Q: The target is a polymerase beta nucleotidyltransferase domain-containing protein from Bacillota.

Target sequence: MSEKIYTIEEIKAILIKVLDNMPVYSVVLFGSYAKNCATKNSDLDFIIDTKENLKGFKLFSLITKIGDAFNKEVDAFEKSEIIENSRIDNEIKRTGVVVYEK

Starting antibody Fv, with heavy (HC) and light (LC) chains each numbered sequentially: VH: EVQLVQSGAEVKKPGESLRISCKGSGYDFTGYSKTWVRQMPGKGLEWMGRIGRDGTTTNYSPSFQGHVTISADKSISTAYLQWSSLKASDTAMYYCARNGRYTPGVLEYWGQGTLVTVSS VL: DIQMTQSPSSLSASVGDRVTITCRASQSNVHGGNWYQQKPGKAPKLLIYADAALQSGVPSRFSGSGSGTDFTLTISSLQPEDFATYYCQQYGISKRLTFGQGTKVEIK

Backbone model:
């Protein structure tokens, strides 16, 4: 298990490789990494826009591929799951970092 | 093999404190989130909260926020659930579970449960 | 929060029957639905995750599917050891887990 604390640039670089030829249109980082307060055991939190092309087991397979590439716990959610004006919506607006765009 | 072994049954009075434990073995404890689930007598499963693999980040169900504390001691591969002041309505079975490594929403392995009885 | 409603709340069936349990979530979720089995006096056990993925060691008579907010657990030919309570569950962007209320499968 990795105890590495990734930089934003390292995250971007890994995602380019992992998401090559995948139906992923954008990734927004949020949580402790986006707030620059991650620790060695912090998870990676992503909002992924697949335009709902990846659901269920296919999305789980993508999340596993990302997790293996970082050797980290990864929480990933589809952009369409964000409820307007929810706590998470407001956090993403304030601190979210775009780390991948097709 | 993955095993989650919980502490034994407890009989307590309202207002008393309690900490129950869940010891993991057969895997790298620090690689996984841990979850606590309540089951009241004759009722269904209720998610109480989760502690991240960092041993410090917690997510609580609104129903349990402020009532319980979830913690972990990675040096002995143990997660804890704690009450500072028990209520009679805390009478229930309590399960710990190990979340998936990259799937924190999946409860892959479960402890045997700890019965907590709170009565005067 | 995602609310989960299972249907039916209980059913009676005979060995060999095809059993279908459904679960409806209040909002869609791309992680899919998970299913757990709990026998009396025992801890729950993961059966199905991400709608249709079988956990290791789970018999192939169990299957799952999901579409939008609806998920289904099917037992193609019920066995004596399958009499239990089944729970659906989801995990959403709030990082909260929500269980359905359970479906008790009893001997007819």
């Amino acid at each position: 298990m990795s105890e590495k604390i990734y930089t934003i640039e390292e995250i971007k670089a890994i995602l380019i490789k992992v998401l090559d030829n995948m139906p992923v249109y954008s990734v927004v980082l949020f949580g402790s990494y986006a707030k620059n307060c991650a620790t060695k055991n912090s998870d990676l939190d992503f909002i992924i826009d697949t335009k709902e092309n990846l659901k269920g087991f296919k999305l789980f397979s993508l999340i596993t591929k990302i997790g293996d590439a970082f050797n980290k716990e990864v929480d990933a959610f589809e952009k369409s799951e964000i409820i307007e004006n929810s706590r998470i919506d407001n956090e993403i607006k304030r601190t979210g970092v775009v780390v991948y765009e097709k | 093999e993955v095993q989650l072994v919980q502490s034994g049954a407890e009989v307590k009075k309202p207002g008393e404190s309690l900490r129950i434990s869940c010891k993991g073995s057969g895997y790298d404890f620090t690689g996984y989130s841990k979850t606590w689930v309540r089951q009241m007598p004759g009722k269904g499963l209720e998610w109480m909260g989760r502690i991240g693999r960092d041993g410090t980040t917690t997510n609580y169900s609104p129903s349990f926020q402020g009532h319980v504390t979830i913690s972990a001691d990675k040096s002995i591969s143990t997660a804890y659930l704690q009450w500072s002041s028990l209520k009679a309505s805390d009478t229930a079975m309590y399960y710990c579970a190990r979340n998936g490594r990259y799937t924190p929403g999946v409860l892959e392995y479960w402890g045997q449960g700890t019965l907590v009885t709170v009565s005067s | 929060d995602i609310q989960m409603t299972q249907s039916p709340s209980s059913l009676s069936a005979s060995v060999g029957d095809r059993v279908t349990i459904t679960c409806r979530a209040s909002q869609s979720n791309v992680h899919g639905g998970n299913w757990y089995q709990q026998k009396p006096g025992k801890a729950p056990k993961l059966l199905i995750y991400a709608d249709a993925a079988l956990q290791s060691g789970v018999p192939s008579r169990f299957s799952g599917s999901g579409s939008g907010t609806d998920f289904t657990l099917t037992i193609s030919s019920l066995q004596p050891e399958d009499f239990a309570t089944y729970y659906c569950q989801q995990y959403g962007i709030s990082k909260r887990l929500t269980f359905g209320q359970g479906t008790k499968v009893e001997i007819k």

A: All structures and effects on binding here are computed, reflecting how a structure prediction model judges the interface, and none is measured.

Q: In CDR-L1, LC Val30 lies against target Lys55, Leu59 and Glu78, with a backbone hydrogen bond to Gly56. What does V30S do?

A: The variant is predicted to bind much more tightly and becomes the reference. Serine keeps the Gly56 bond and adds hydrogen bonds to target Glu81 and the backbone of Glu78. A small hydroxyl probably suits this polar spot better than valine's methyl groups.

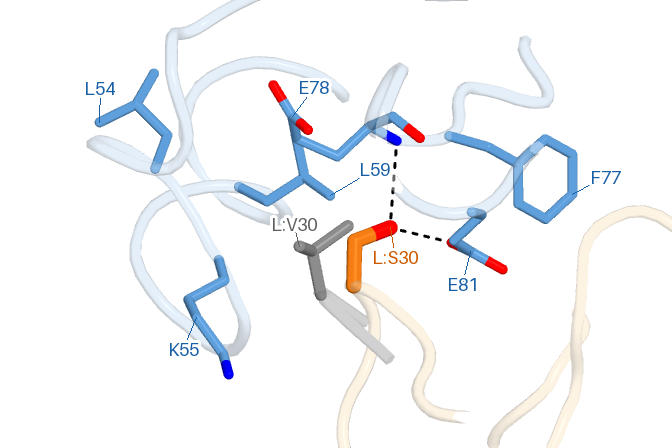
LC V30S near target Lys55, Leu59, Glu78 and Glu81, with the old side chain gray, the new one orange and target residues blue. These views use one predicted model apiece and draw its polar contacts as dashes; the text follows the consensus of the predictions, so the two can differ.

Q: Next come HC D54V and LC Y91E. In CDR-H2, Asp54 touches target Asn41; in CDR-L3, Tyr91 hydrogen-bonds to target Asp75 and rests on Phe77.

A: Predicted binding is much weaker, so the reference stays. HC Val54 still meets Asn41, but LC Glu91 loses both interactions and brings negative charge close to Asp75. Repulsion plausibly contributes, though neither mutation is isolated.

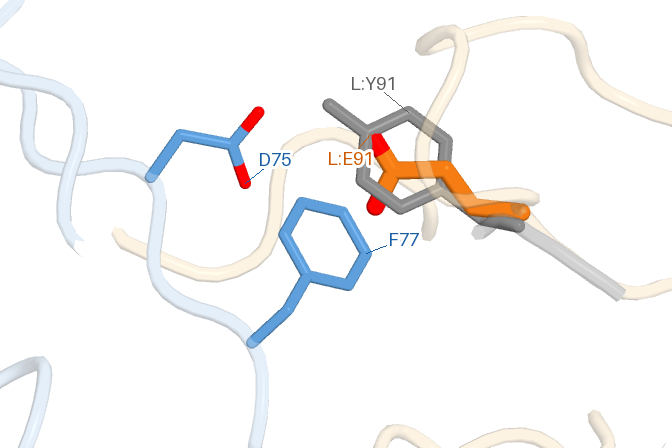
LC Y91E with target Asp75 and Phe77.

Q: What about HC T103D with LC I93L? Thr103, in CDR-H3, touches target Phe60, while Ile93, in CDR-L3, contacts target Ile47, Phe77 and Ile88.

A: The variant ranks about level and is not kept. HC Asp103 reaches Phe60 and Ile63. LC Leu93 trades Ile47 for Ile82 and holds Phe77 and Ile88, perhaps preserving enough hydrophobic packing.

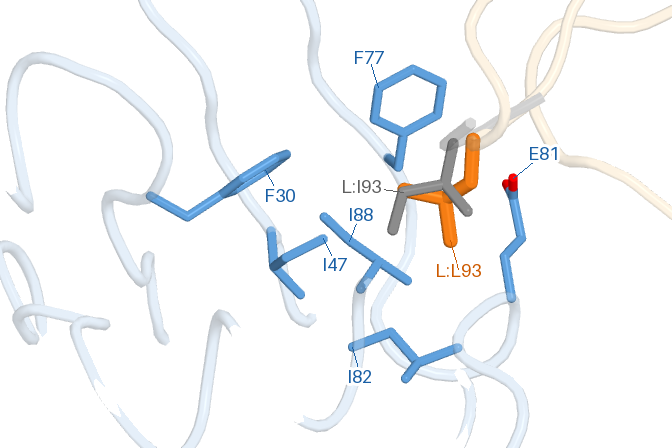
LC I93L among target Ile47, Phe77, Ile82 and Ile88.

Q: HC Tyr102 in CDR-H3 lies along a target helix at Thr64, Gly67 and Asp68, hydrogen-bonding to Asp68. How does Y102L fare?

A: It is predicted to bind more weakly and is dropped. Leucine retains only Thr64, apparently lacking the ring's reach along the helix and the hydroxyl needed for Asp68.

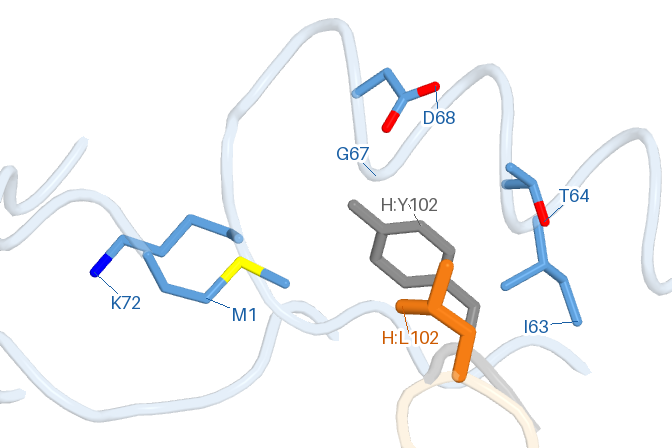
HC Y102L beside target Thr64, Gly67 and Asp68.

Q: Consider HC R53K with LC Y49R. Arg53, in CDR-H2, forms a salt bridge with target Glu73, and framework Tyr49 sits against target Phe57 and Phe60.

A: This pair ranks far lower and is discarded. HC Lys53 loses the salt bridge despite keeping the charge, and LC Arg49 only grazes Phe60. Either the lost ion pair or the lost aromatic packing could be responsible.

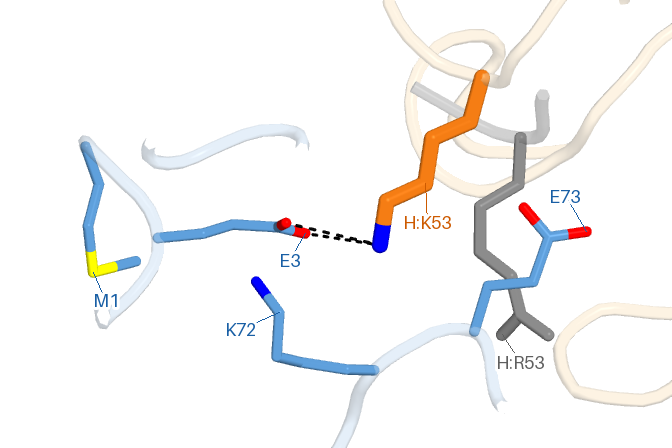
HC R53K near target Lys72 and Glu73.

Q: And HC T30M, HC T56H and LC A50W together? Thr30, in CDR-H1, has no stable contact; Thr56, in CDR-H2, hydrogen-bonds to target Asn41; Ala50, in CDR-L2, meets target Gly56, Phe57 and Phe60.

A: The combination is computed to be unfavorable, leaving the reference unchanged. Neither HC replacement holds a contact, so that Asn41 bond disappears. LC Trp50 gains Leu59 and Ile63 but gives up Phe57. Its bulk may shift the fit, though the blame cannot be assigned.

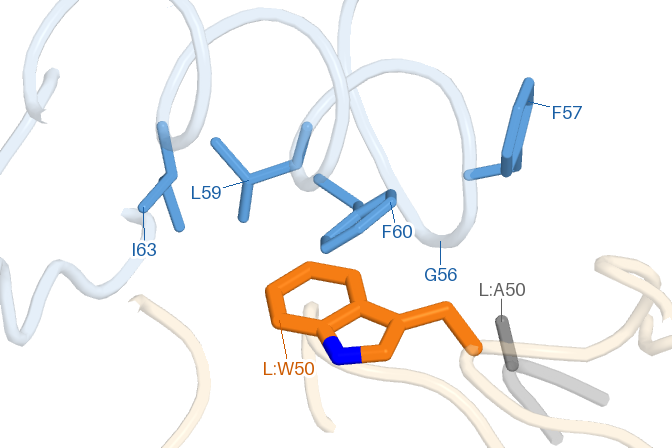
LC A50W among target Gly56, Phe57, Leu59, Phe60 and Ile63.

Q: LC Gln27 in CDR-L1 touches target Ile83, and LC Tyr91 engages target Asp75 and Phe77. What follows from Q27D plus Y91D?

A: The variant is expected to be a weaker binder and is set aside. LC Asp27 barely reaches Ile83, while LC Asp91 loses the Asp75 bond and just brushes Phe77. Both variants with an acid at 91 rank lower, suggesting the tyrosine matters, although each carries another mutation.

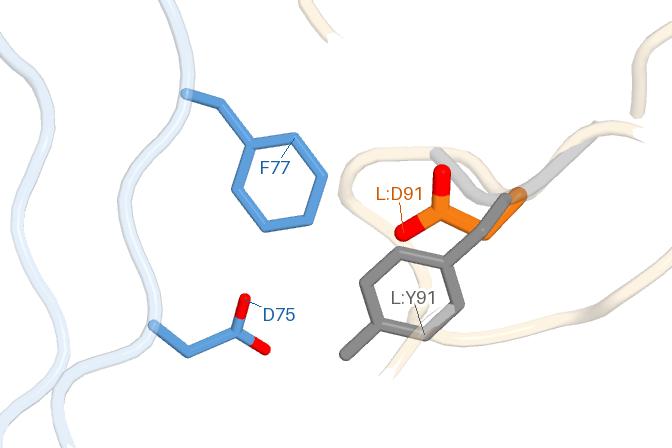
LC Y91D with target Asp75 and Phe77.

Q: How about HC G100T with LC N29F? Gly100, in CDR-H3, makes no lasting contact, and Asn29, in CDR-L1, grazes target Glu81.

A: Predicted binding is stronger, and both mutations enter the reference. The new side chains hardly touch the target. However, backbone hydrogen bonds appear from HC Tyr102 to target Val74 and from LC Ala50 to target Phe57, so the benefit may come through loop shape.

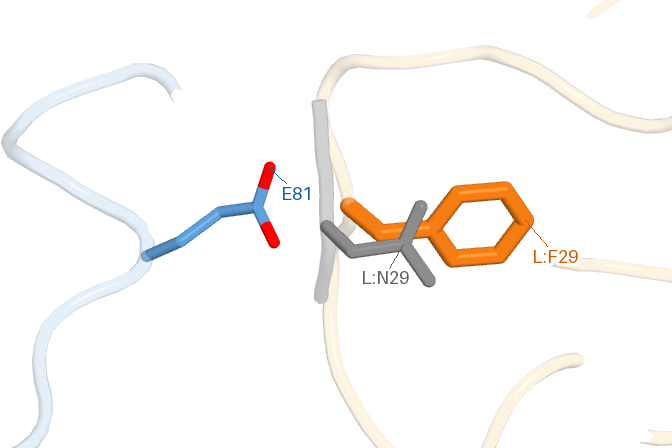
LC N29F near target Glu81.

Q: HC Thr56 now barely meets target Asn41, and HC Thr103 rests on target Phe60. What if they become valines, T56V and T103V?

A: The ranking hardly moves, and neither is adopted here. HC Val56 has no steady contact. HC Val103 adds Ile63 to Phe60, a reasonable hydrophobic match that brings no evident gain in this pairing.

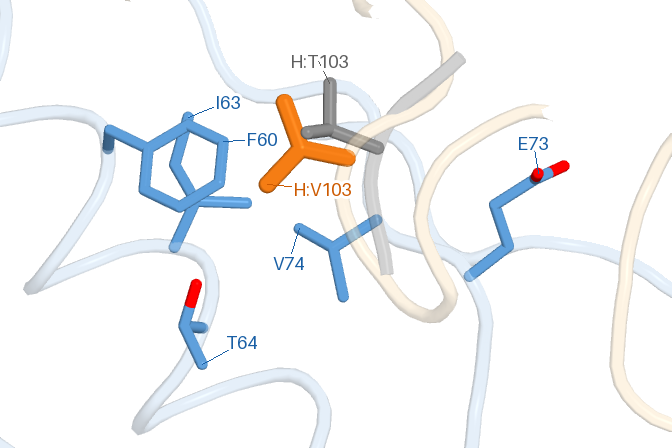
HC T103V beside target Phe60 and Ile63.

Q: Take LC Y49D with LC I93T. Tyr49 covers target Phe57 and Phe60, and Ile93 contacts target Phe77 and Ile88.

A: This variant is predicted to bind far more weakly and is not retained. LC Thr93 keeps both partners, but LC Asp49 loses contact, and neighboring LC Ala50 releases Gly56 and Phe57. That points toward position 49, where a charge probably suits the phenylalanines poorly, without clearing I93T.

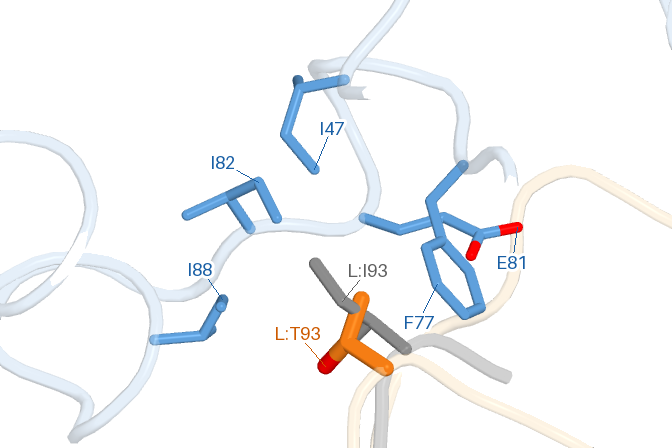
LC I93T near target Phe77 and Ile88.

Q: What happens with HC G31D, HC T103V and LC A53G? Gly31, in CDR-H1, has no regular partner, Thr103 touches target Phe60, and Ala53, in CDR-L2, touches target Phe57.

A: The trio ranks higher and becomes the reference. HC Val103 contacts Phe60 and Ile63, HC Asp31 holds no contact, and LC Gly53 eases off Phe57 while LC Ala50 regains Phe60. Since T103V brought no gain in its earlier pairing, the contacts do not single out a cause.

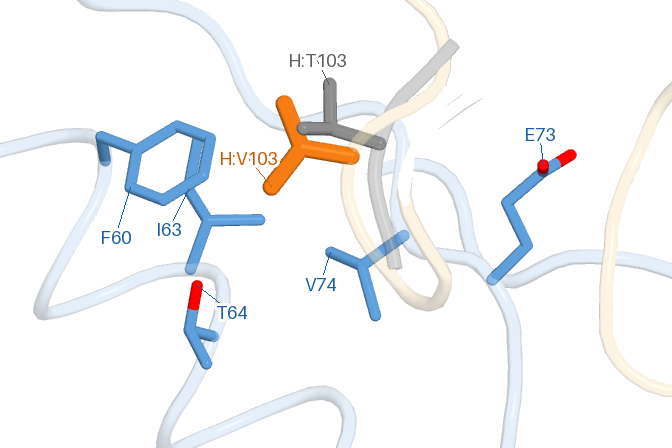
HC T103V with target Phe60, Ile63 and Thr64.

Q: In CDR-H3, HC Tyr102 spans target Thr64, Gly67, Asp68 and Asn71 and bonds to the Val74 backbone, while HC Val106 touches target Phe60. What do Y102Q and V106L do?

A: They are computed to be strongly unfavorable, so the reference stands. HC Leu106 still meets Phe60. HC Gln102 hydrogen-bonds to Asp68, as tyrosine does, but loses Asn71 and Val74. Together with Y102L, this suggests the ring itself matters, though V106L may contribute.

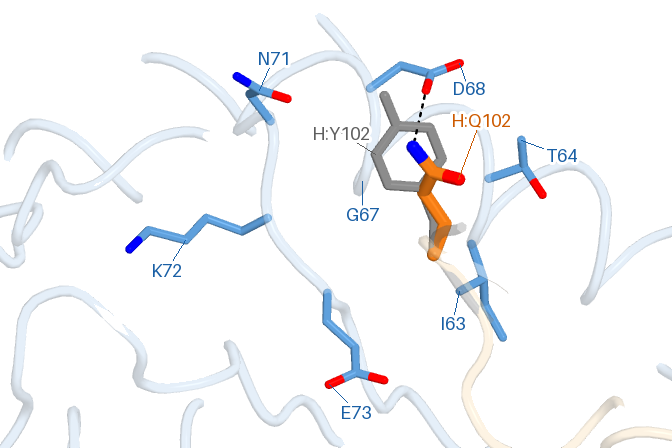
HC Y102Q along target Thr64, Gly67, Asp68 and Asn71.

Q: LC Ala52 in CDR-L2 has no consistent contact. What is the effect of A52D?

A: Predicted binding is essentially unchanged, and alanine stays. The aspartate only skims target Phe57, probably too peripheral for its charge to matter.

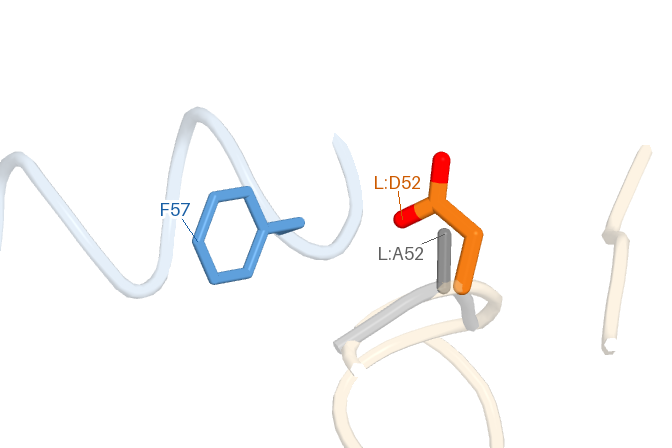
LC A52D near target Phe57.

Q: And HC T56V alone, where threonine lightly touches target Asn41?

A: It ranks about the same and is not carried forward. Valine makes no steady contact, so the threonine hydroxyl seems to contribute little in this reference.

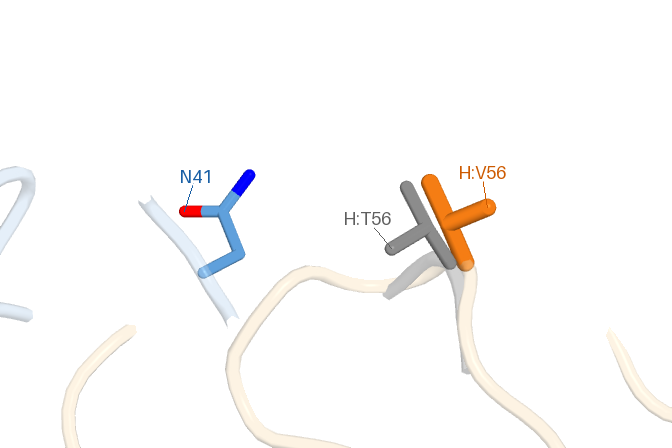
HC T56V near target Asn41.

Q: HC Asp54 now hydrogen-bonds to target Asn41 and lies against it. How does D54S compare?

A: The mutation is computed to be neutral, and aspartate remains. Serine preserves both interactions, suggesting that negative charge is unnecessary here.

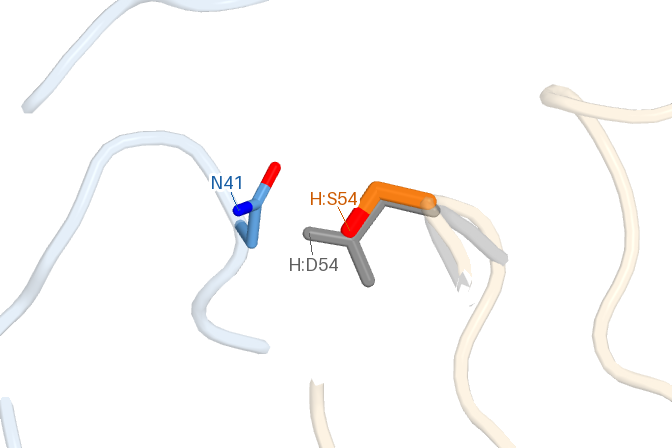
HC D54S beside target Asn41.

Q: What about HC D54N, at that same hydrogen bond to target Asn41?

A: No clear change in binding is predicted, and the reference holds. Asparagine also keeps the bond and the packing, so several small polar residues appear to serve.

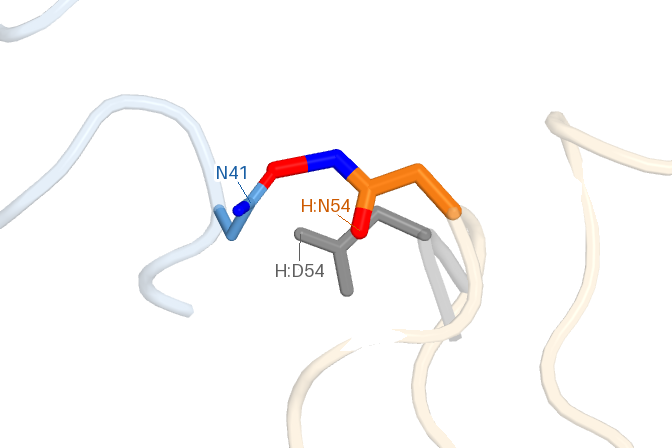
HC D54N beside target Asn41.

Q: Which design ranks best overall?

A: The one carrying HC G31D, G100T and T103V with LC N29F, V30S and A53G. It is predicted to bind much more tightly than the start, with a confidently modelled interface.

Its sequence is: VH: EVQLVQSGAEVKKPGESLRISCKGSGYDFTDYSKTWVRQMPGKGLEWMGRIGRDGTTTNYSPSFQGHVTISADKSISTAYLQWSSLKASDTAMYYCARNTRYVPGVLEYWGQGTLVTVSS VL: DIQMTQSPSSLSASVGDRVTITCRASQSFSHGGNWYQQKPGKAPKLLIYADAGLQSGVPSRFSGSGSGTDFTLTISSLQPEDFATYYCQQYGISKRLTFGQGTKVEIK

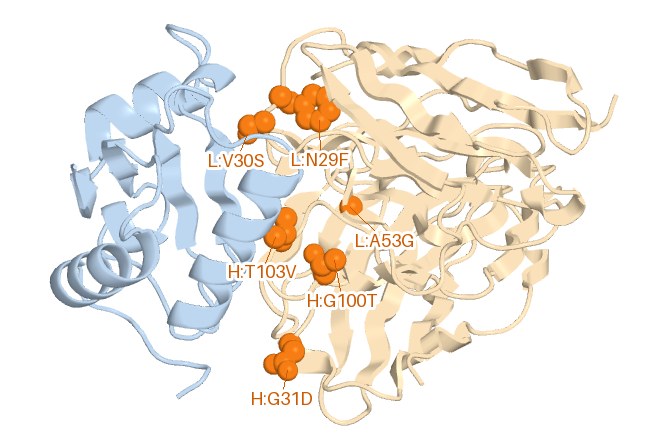
The final complex, with the target pale blue, the binder pale orange and side chains that differ from the start as orange spheres.

Q: What does this target want from a binder?

A: The predictions favor a small hydroxyl at LC 30, bonding to target Glu78 and Glu81, and tyrosine at HC 102, along the helix from target Thr64 to Asp68. Combined mutations also support tyrosines at LC 49, against target Phe57 and Phe60, and LC 91, against target Asp75 and Phe77.

In the best model, hydrophobic HC Val103 and Val106 cover target Phe60, and LC Ile93 covers target Phe77 and Ile88. HC Arg50 and LC Lys95 supply positive charge to target Glu73, Asp45 and Asp75, though neither is varied. HC 54 accepts small polar residues, while HC 56 and LC 52 appear tolerant.

The predictions argue against removing the ring at HC 102 and, less directly, against acids at LC 91, charges at LC 49, tryptophan at LC 50 and lysine in place of HC Arg53.